An arginine on a loop stood out in a mostly helical binding site on the target, an HTH-type transcriptional regulator from Methanomicrobiaceae. All structures and outcomes here were computed from predicted interfaces, not measured.

Target sequence: MKQPSIMALEDEFIRMFQTGIAGATEHDALSSWLMARLFIEPGEMAMADLAEEAGYSLASVSNKCQMLERTQRIVKRTRPGTRKIYLYAQKDLVATFMRQLEQLRHTQTRVVMKEIPTIIERYQTEDMPEELEERIAILQGMYDDMKEIDGIITDMLERLTDVGGARNG

Starting minibinder, 75 residues: DILARFQRYFVQQIRQLKQELIDAANNGDDVDEEDVDDKEVAYLFFADSFQVLALFQPDPKIKAELAREFLEAVS

A model of the two together, with the target as the first chain:
């Protein structure tokens, strides 16, 4: 049985989240509502309770939560002795941002930095057509850009590590 | 500004994936569900990546421009 002041605070936070830029990036109103509702909830929520509160089917909520889980913003948990699925939103934004930056580096910048030199070496010869030279130059530029971006991401991760370490307590 | 160019690349990816998802929803009786799921995951990944990079964008004018471009892409 929830106090009226708690309900009012939750509603105000959810409305703020949905009208802000963070809520605008969610694909739809249900996804933004789910993220906000779980974020303000201190503990885990059963998915069925979340669906009832949202006024949506369990299937719809399950589908949206699957997408939110893939971006590592929420976690699904089960408990011994029940088939219920519980949901929890990560409150540690520093850890969340670090995981997102690591995934970005792993899937985009490091892949490009690994593959492009081997492609250039395979096709670069002494007597290249002008069209091939132009394309190799584009690839070299892409490599150089990714190397610089990788350095920036490394600096971001170092700064976030310092924030996380300084705020342990 | 290399960070802004990287963020604009993500906006381009978001626009392309959104259009592909719209196309699949409108015309796909025989749509590969795994392919659609992969595109939705990629769409959300690029949207999240844009937002985290935006936290580190130091120039407020560039930050506002990129936010506008992003909001148009996701709307």
């Amino acid at each position: 049985m929830k106090q009226p002041s708690i309900m009012a605070l939750e509603d105000e936070f959810i409305r703020m989240f949905q009208t802000g830029i963070a809520g605008a990036t969610e694909h739809d109103a249900l996804s933004s509502w789910l993220m906000a509702r779980l974020f303000i909830e201190p503990g885990e929520m059963a998915m069925a309770d979340l669906a009832e509160e949202a006024g949506y089917s369990l299937a719809s909520v399950s589908n949206k939560c699957q997408m939110l889980e893939r971006t590592q913003r929420i976690v699904k948990r089960t408990r011994p002795g029940t088939r219920k699925i519980y949901l929890y939103a990560q409150k540690d934004l520093v850890a969340t941002f670090m995981r997102q930056l690591e995934q970005l580096r792993h899937t985009q910048t490091r892949v490009v930095m690994k593959e492009i030199p081997t492609i250039i070496e395979r096709y670069q010869t002494e007597d290249m057509p002008e069209e091939l030279e132009e394309r190799i130059a584009i690839l070299q530029g892409m490599y150089d850009d990714m190397k610089e971006i990788d350095g920036i991401i490394t600096d971001m991760l170092e700064r976030l590590t310092d924030v996380g370490g300084a705020r342990n307590g | 500004d290399i960070l802004a160019r990287f963020q604009r690349y993500f906006v381009q990816q978001i626009r392309q994936l959104k259009q592909e998802l719209i196309d699949a929803a409108n015309n796909g009786d025989d749509v590969d569900e795994e392919d659609v799921d992969d595109k939705e995951v990629a769409y959300l990944f690029f949207a999240d990546s844009f937002q985290v990079l935006a936290l580190f964008q130091p120039d407020p004018k560039i930050k506002a421009e990129l936010a506008r471009e992003f909001l148009e892409a996701v709307s």

That arginine, target Arg73, formed a salt bridge with Asp48 on the binder's second helix, which ran across the site from target Met67 to Leu160. The binder's first helix lay against target Leu104, Asp145 and Ile149, and its third reached target Ile21, Ala24 and Thr25.

## Variant 1: Leu56

Leucine in place of the binder's Phe56 was a probable impairment to predicted binding. On the second helix, the phenylalanine had rested against target Met156, Arg159 and Leu160. Leucine reached only Met156, suggesting that it was too small to cover this patch. The starting design remained the running best.

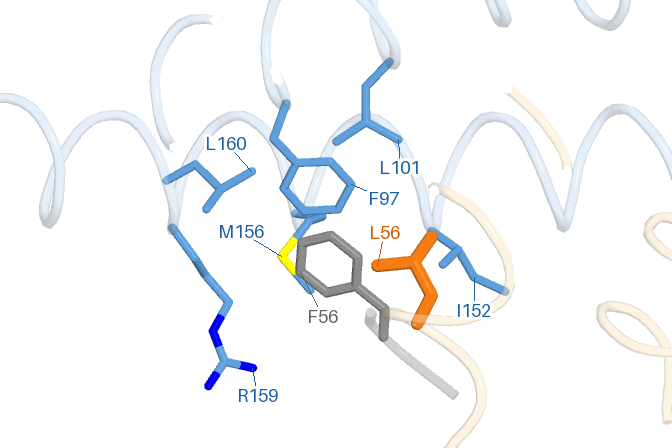
Leucine (orange) in place of binder Phe56 (gray), with target residues including Met156, Arg159 and Leu160 in blue. Each close-up shows one of several predicted models, with close polar atoms joined by dashes; only those that persist from model to model count as bonds in the text.

## Variant 2: Lys40 and Leu54

Two mutations were made to the binder's second helix: lysine in place of Glu40 and leucine in place of Ala54. The predicted outcome was an improvement. Position 40 touched target Met67 before and after, while position 54 had no steady partner. Binder Val41 gained contact with Met67, and binder Gln51 loosened from target Thr25. Neither mutation could be credited alone, and both were carried forward.

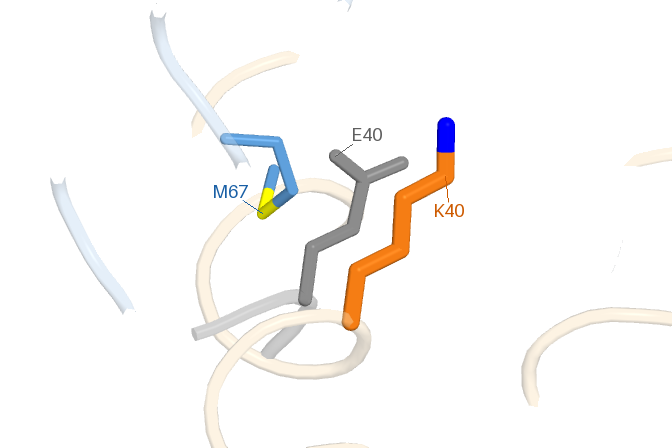
Lysine in place of binder Glu40, beside target Met67.

## Variant 3: Tyr49

The takeaway for tyrosine in place of the binder's Ser49 was that predicted binding deteriorated sharply. This second-helix serine had hydrogen-bonded to target Gln100 and touched Leu104. The variant could not be placed reliably, so no new contacts explained the loss, though the ring may have lacked room in these surroundings. Serine stayed.

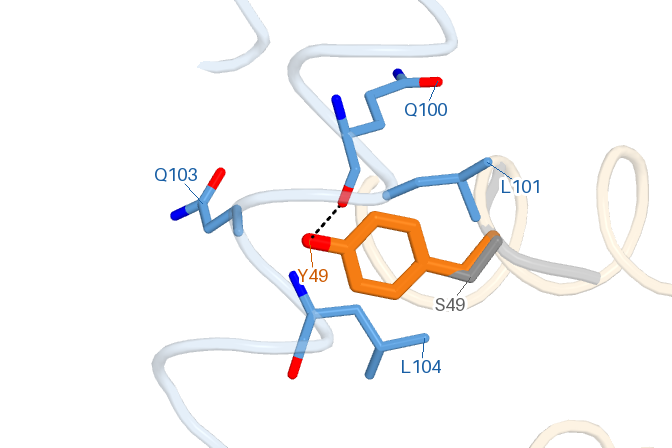
Tyrosine in place of binder Ser49, with target Gln100, Leu101, Gln103 and Leu104.

## Variant 4: Ala45 and Phe51

Alanine in place of Phe45 with phenylalanine in place of Gln51, both on the binder's second helix, was a loss for predicted binding. Phe51 settled against target Ile21, Ala22 and Phe97, where glutamine had made little contact. Ala45, however, gave up target Gln103, Leu104 and Gln108, plus a backbone hydrogen bond to Gln100. The ring removed may have mattered more than the ring added, and neither mutation was kept.

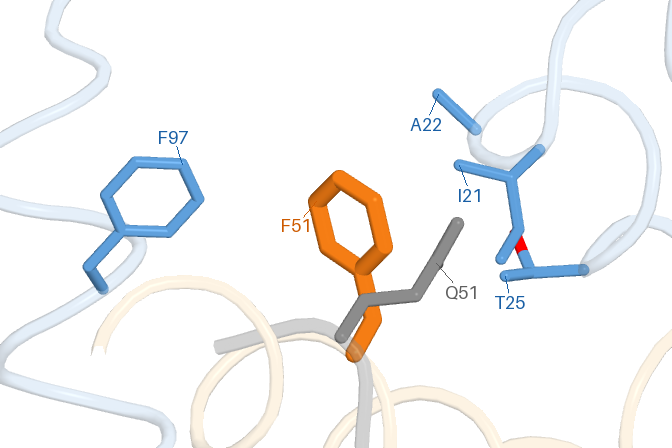
Phenylalanine in place of binder Gln51, with target Ile21, Ala22, Thr25 and Phe97.

## Variant 5: Arg40

Arginine in place of the binder's Lys40 was a probable wash in the prediction. Both side chains are long and positively charged, and both lay against target Met67, which plausibly made them interchangeable. The running best kept lysine.

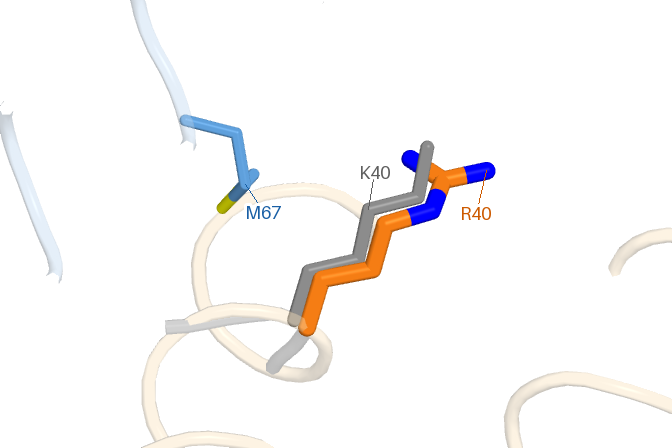
Arginine in place of binder Lys40, beside target Met67.

## Variant 6: Gln41

A mutation was made to the binder's second helix: glutamine in place of Val41. The predicted outcome was a steep decline. Valine had touched target Met67 and Arg70, whereas glutamine held only Arg70, and binder Asp37 also lost Met67. A compact hydrophobic group probably suited the methionine better than a flexible amide. Valine was retained.

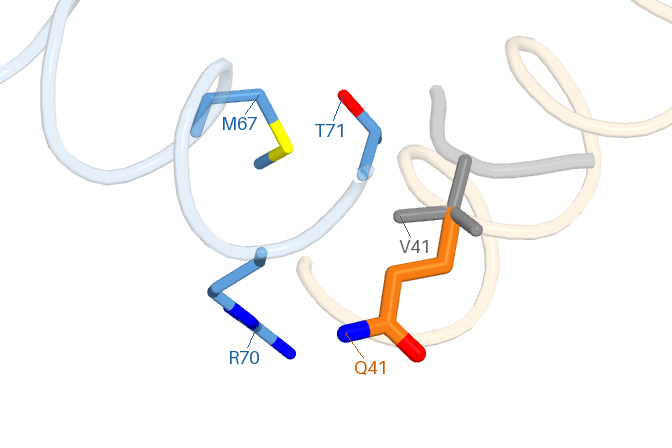
Glutamine in place of binder Val41, with target Met67, Arg70 and Thr71.

## Variant 7: Met45

With methionine in place of the binder's Phe45, modelled binding deteriorated greatly. Methionine kept target Gln103 but lost Leu104 and Gln108, and the hydrogen bonds from binder positions 45 and 49 to target Gln100 disappeared. Hydrophobicity alone apparently could not replace a broad, rigid ring, so phenylalanine stayed.

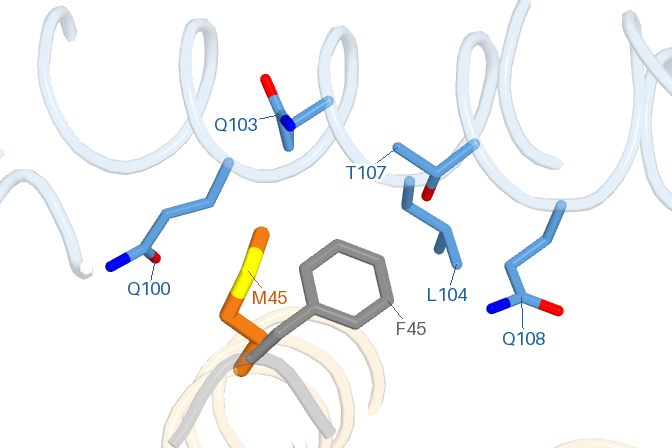
Methionine in place of binder Phe45, with target Gln100, Gln103, Leu104 and Gln108.

## Variant 8: His10

Histidine in place of Phe10, on the binder's first helix, was a gain for predicted binding. Phenylalanine had leaned on target Leu104, while histidine only grazed Leu104 and Gln108. Binder Leu3 picked up target Ile152, but binder Phe45, Ser49 and Val52 lost interactions with target Gln100. These contacts did not readily explain the gain. His10 joined the running best.

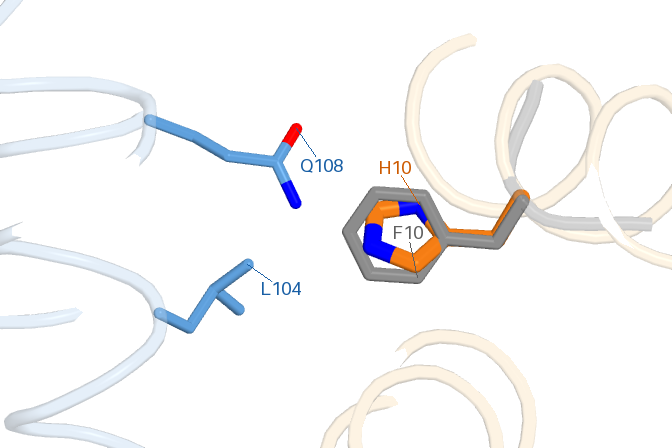
Histidine in place of binder Phe10, with target Leu104 and Gln108.

## Variant 9: Leu52 and Ile56

Leucine in place of Val52 with isoleucine in place of Phe56, on the binder's second helix, was predicted to be a severe impairment. Valine had sat against target Phe97 and Leu101, and phenylalanine against Met156, Arg159 and Leu160. No dependable arrangement emerged for the variant. Both mutations preserved hydrophobicity, hinting that shape mattered, but their effects could not be separated. Both were dropped.

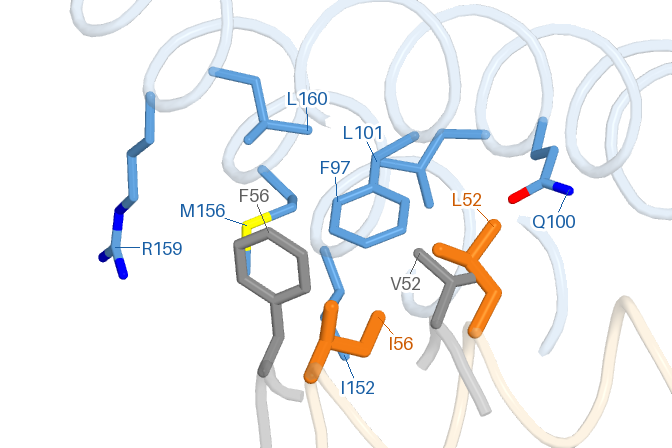
Leucine and isoleucine in place of binder Val52 and Phe56, with target Phe97, Leu101, Met156 and Leu160.

## Variant 10: Ala2 and Leu43

The binder received alanine in place of Ile2 on its first helix and leucine in place of Tyr43 on its second. The computed outcome was a large decline. Isoleucine had spanned target Asp145, Glu148 and Ile149, but alanine reached only Glu148. Position 43 still touched target His27. Lost coverage at position 2 was a plausible cause, though it was not isolated, and neither mutation was kept.

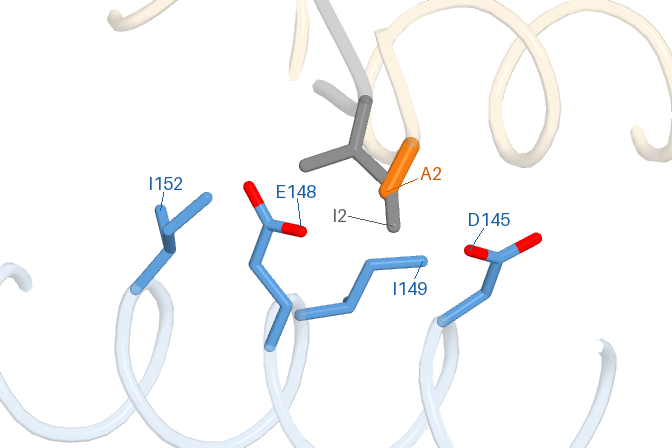
Alanine in place of binder Ile2, with target Asp145, Glu148, Ile149 and Ile152.

## Variant 11: Tyr49 with His10 present

The takeaway for tyrosine in place of the binder's Ser49 was that predicted binding improved. Tyrosine kept serine's contact with target Leu104, lay against Gln103 and hydrogen-bonded to it. Binder His10 gained a hydrogen bond to target Gln108, while binder Phe45 traded target Leu104 and Gln108 for Thr71 and Gln72.

This design differed from variant 3 only at position 10, so the value of tyrosine depended on that residue. Perhaps the smaller, polar histidine let the rings rearrange. Tyr49 was carried forward.

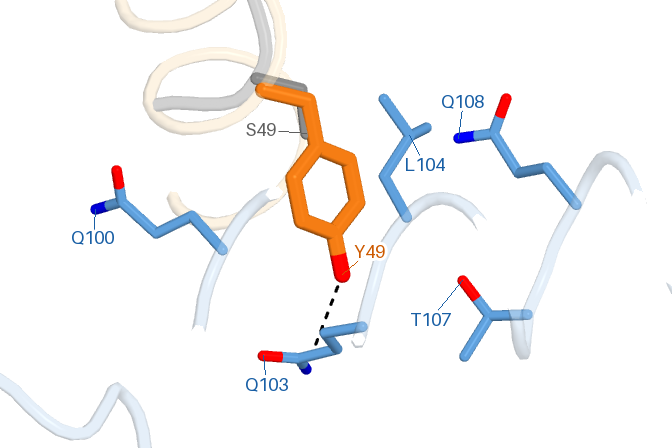
Tyrosine in place of binder Ser49, with target Gln103, Leu104 and Gln108.

## Variant 12: His48

Histidine in place of the binder's Asp48 was a heavy loss for predicted binding. Histidine touched target Thr25 and Arg73 and hydrogen-bonded to the arginine, but aspartate's salt bridge and its contact with target Gln100 were gone. A mostly neutral ring was probably a poor substitute for a negative charge facing Arg73. Aspartate stayed.

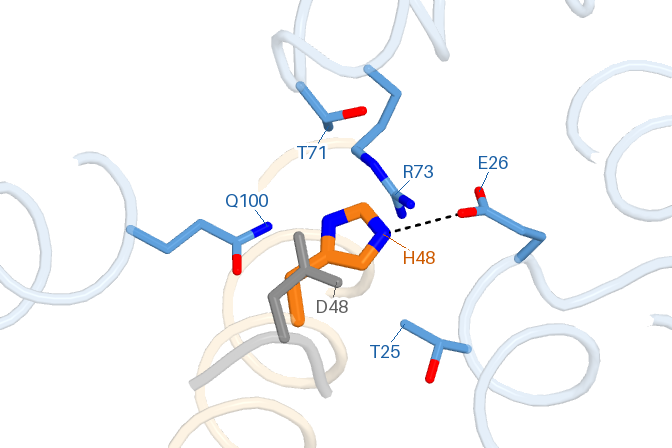
Histidine in place of binder Asp48, with target Thr25, Arg73 and Gln100.

## Variant 13: Arg6

Arginine in place of Phe6, on the binder's first helix, was a probable major impairment to modelled binding. The ring had nestled against target Leu104 and Ile149, and the variant's position on the target was uncertain. Burying a charge among those hydrophobic residues would likely be costly. The running best was unchanged.

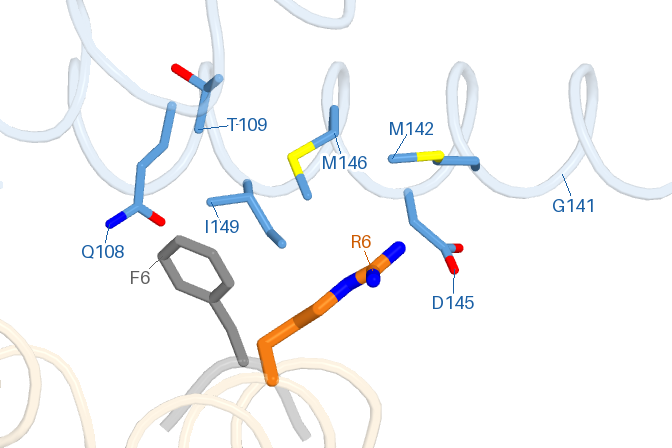
Arginine in place of binder Phe6, overlaid on the earlier design's pose, with target Thr109, Asp145, Met146 and Ile149.

## Variant 14: Trp56

One mutation was made to the binder: tryptophan in place of Phe56. The predicted outcome was a sharp decline. No trustworthy complex showed what became of the contacts with target Met156, Arg159 and Leu160. Since leucine had also fared worse, the patch seemed to prefer phenylalanine's particular size and shape. Tryptophan was discarded.

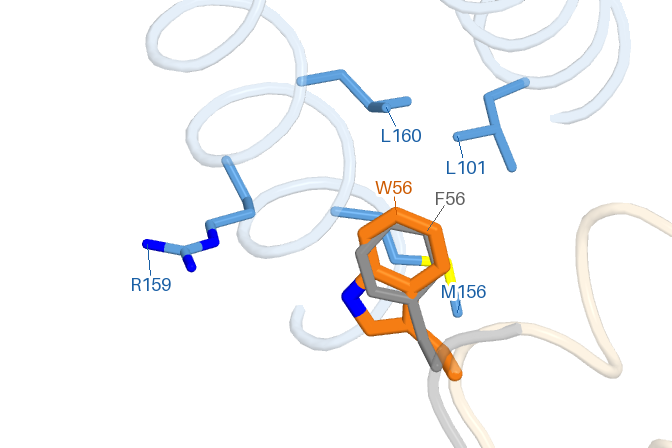
Tryptophan in place of binder Phe56, with target Leu101, Met156, Arg159 and Leu160.

## Variant 15: Asp49

For aspartate in place of the binder's Tyr49, the takeaway was that computed binding deteriorated. Aspartate still touched target Leu104 but lost Gln103, and the hydrogen bond between binder His10 and target Gln108 vanished. The short, charged side chain presumably lacked the ring's reach and surface. Tyrosine was retained.

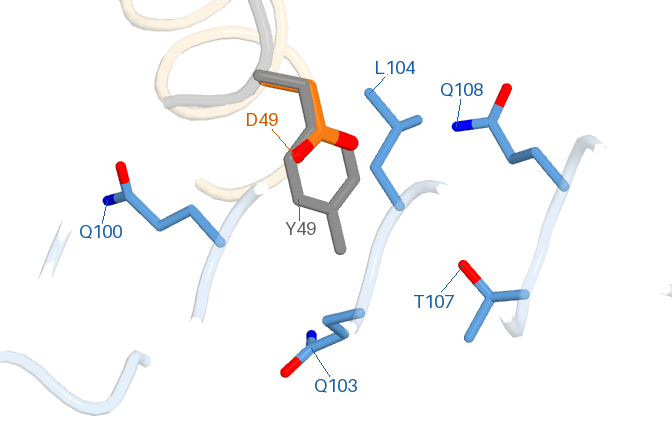
Aspartate in place of binder Tyr49, with target Gln100, Gln103, Leu104 and Gln108.

## Variant 16: Gln45 and Thr49

Glutamine in place of the binder's Phe45 with threonine in place of its Tyr49 was a large loss for predicted binding. Gln45 let go of target Thr71 and Gln72 and merely brushed Gln103, while Thr49 kept only target Leu104. Binder His10 again lost its hydrogen bond. Removing both rings probably left this region poorly filled, and the pair was dropped.

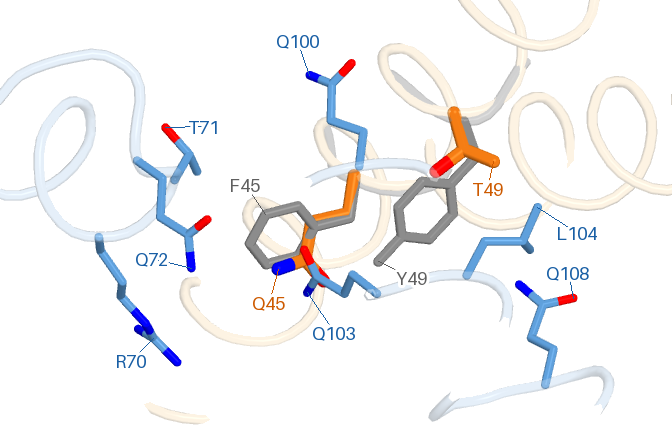
Glutamine and threonine in place of binder Phe45 and Tyr49, with target Thr71, Gln72, Gln103 and Leu104.

## Variant 17: Ala6 and Ser56

Alanine in place of the binder's Phe6 with serine in place of its Phe56 was predicted to be a severe impairment. The first ring had met target Leu104 and Ile149, and the second Met156, Arg159 and Leu160. Without them the binder had no reliable placement, plausibly because so much hydrophobic surface was gone. Neither mutation could be blamed alone, and neither was kept.

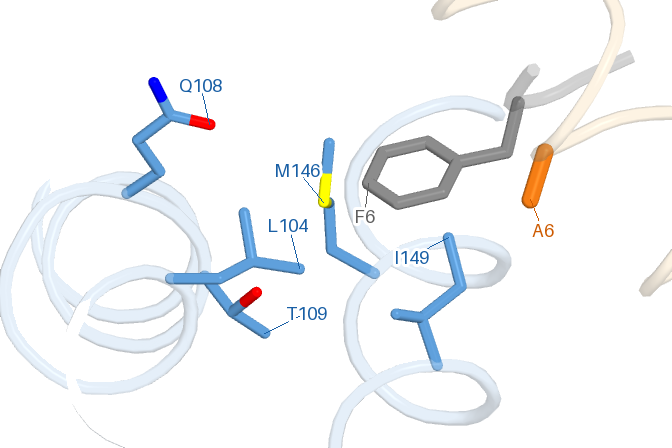
Alanine in place of binder Phe6, with target Leu104, Met146 and Ile149.

## Variant 18: Leu56 on a different background

The binder again received leucine in place of Phe56. The predicted outcome was a steep decline. In variant 1, leucine had at least held target Met156, but here the complex could not be modelled with confidence. The intervening mutations had apparently not made the ring dispensable, and phenylalanine stayed.

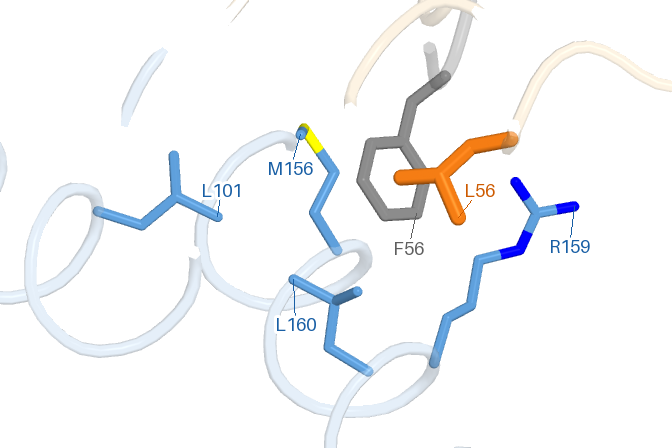
Leucine in place of binder Phe56, with target Leu101, Met156, Arg159 and Leu160.

## What the predictions favored

The overall best was variant 11, predicted to bind far better than the start. It carried histidine in place of Phe10, lysine in place of Glu40, tyrosine in place of Ser49 and leucine in place of Ala54.

Final sequence: DILARFQRYHVQQIRQLKQELIDAANNGDDVDEEDVDDKKVAYLFFADYFQVLLLFQPDPKIKAELAREFLEAVS

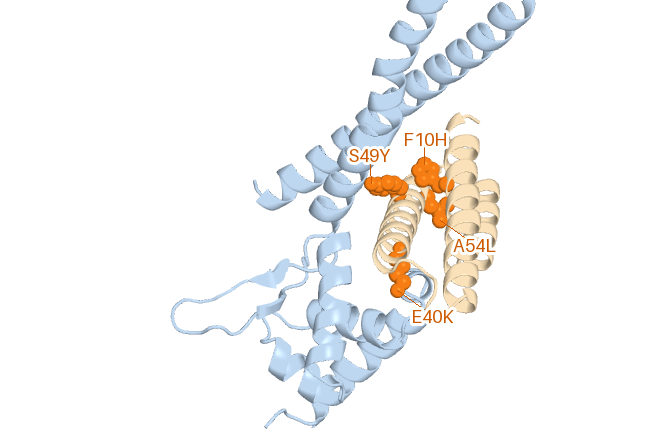
The whole final complex, with the target pale blue, the binder pale orange and side chains that differ from the start as orange spheres.

The predictions favored an interface carried mainly by the binder's second helix. It called for a compact hydrophobic Val41 against target Met67, an aromatic Phe45 beside target Gln103, a negative Asp48 facing target Arg73, and Phe56 over target Met156, Arg159 and Leu160. Binder Tyr49 helped at target Gln103, but only with histidine at binder position 10. On the first helix, the predictions favored hydrophobic Phe6 against target Leu104 and Ile149.

Binder position 40 accepted lysine or arginine, while support for its Ile2, Val52 and Leu54 came only from paired mutations. The changes to avoid in the binder, as predicted, were a charge at position 6, a polar amide at 41, loss of the ring at 45 or the acid at 48, a short side chain at 49 once His10 was present, and anything smaller or larger than phenylalanine at 56.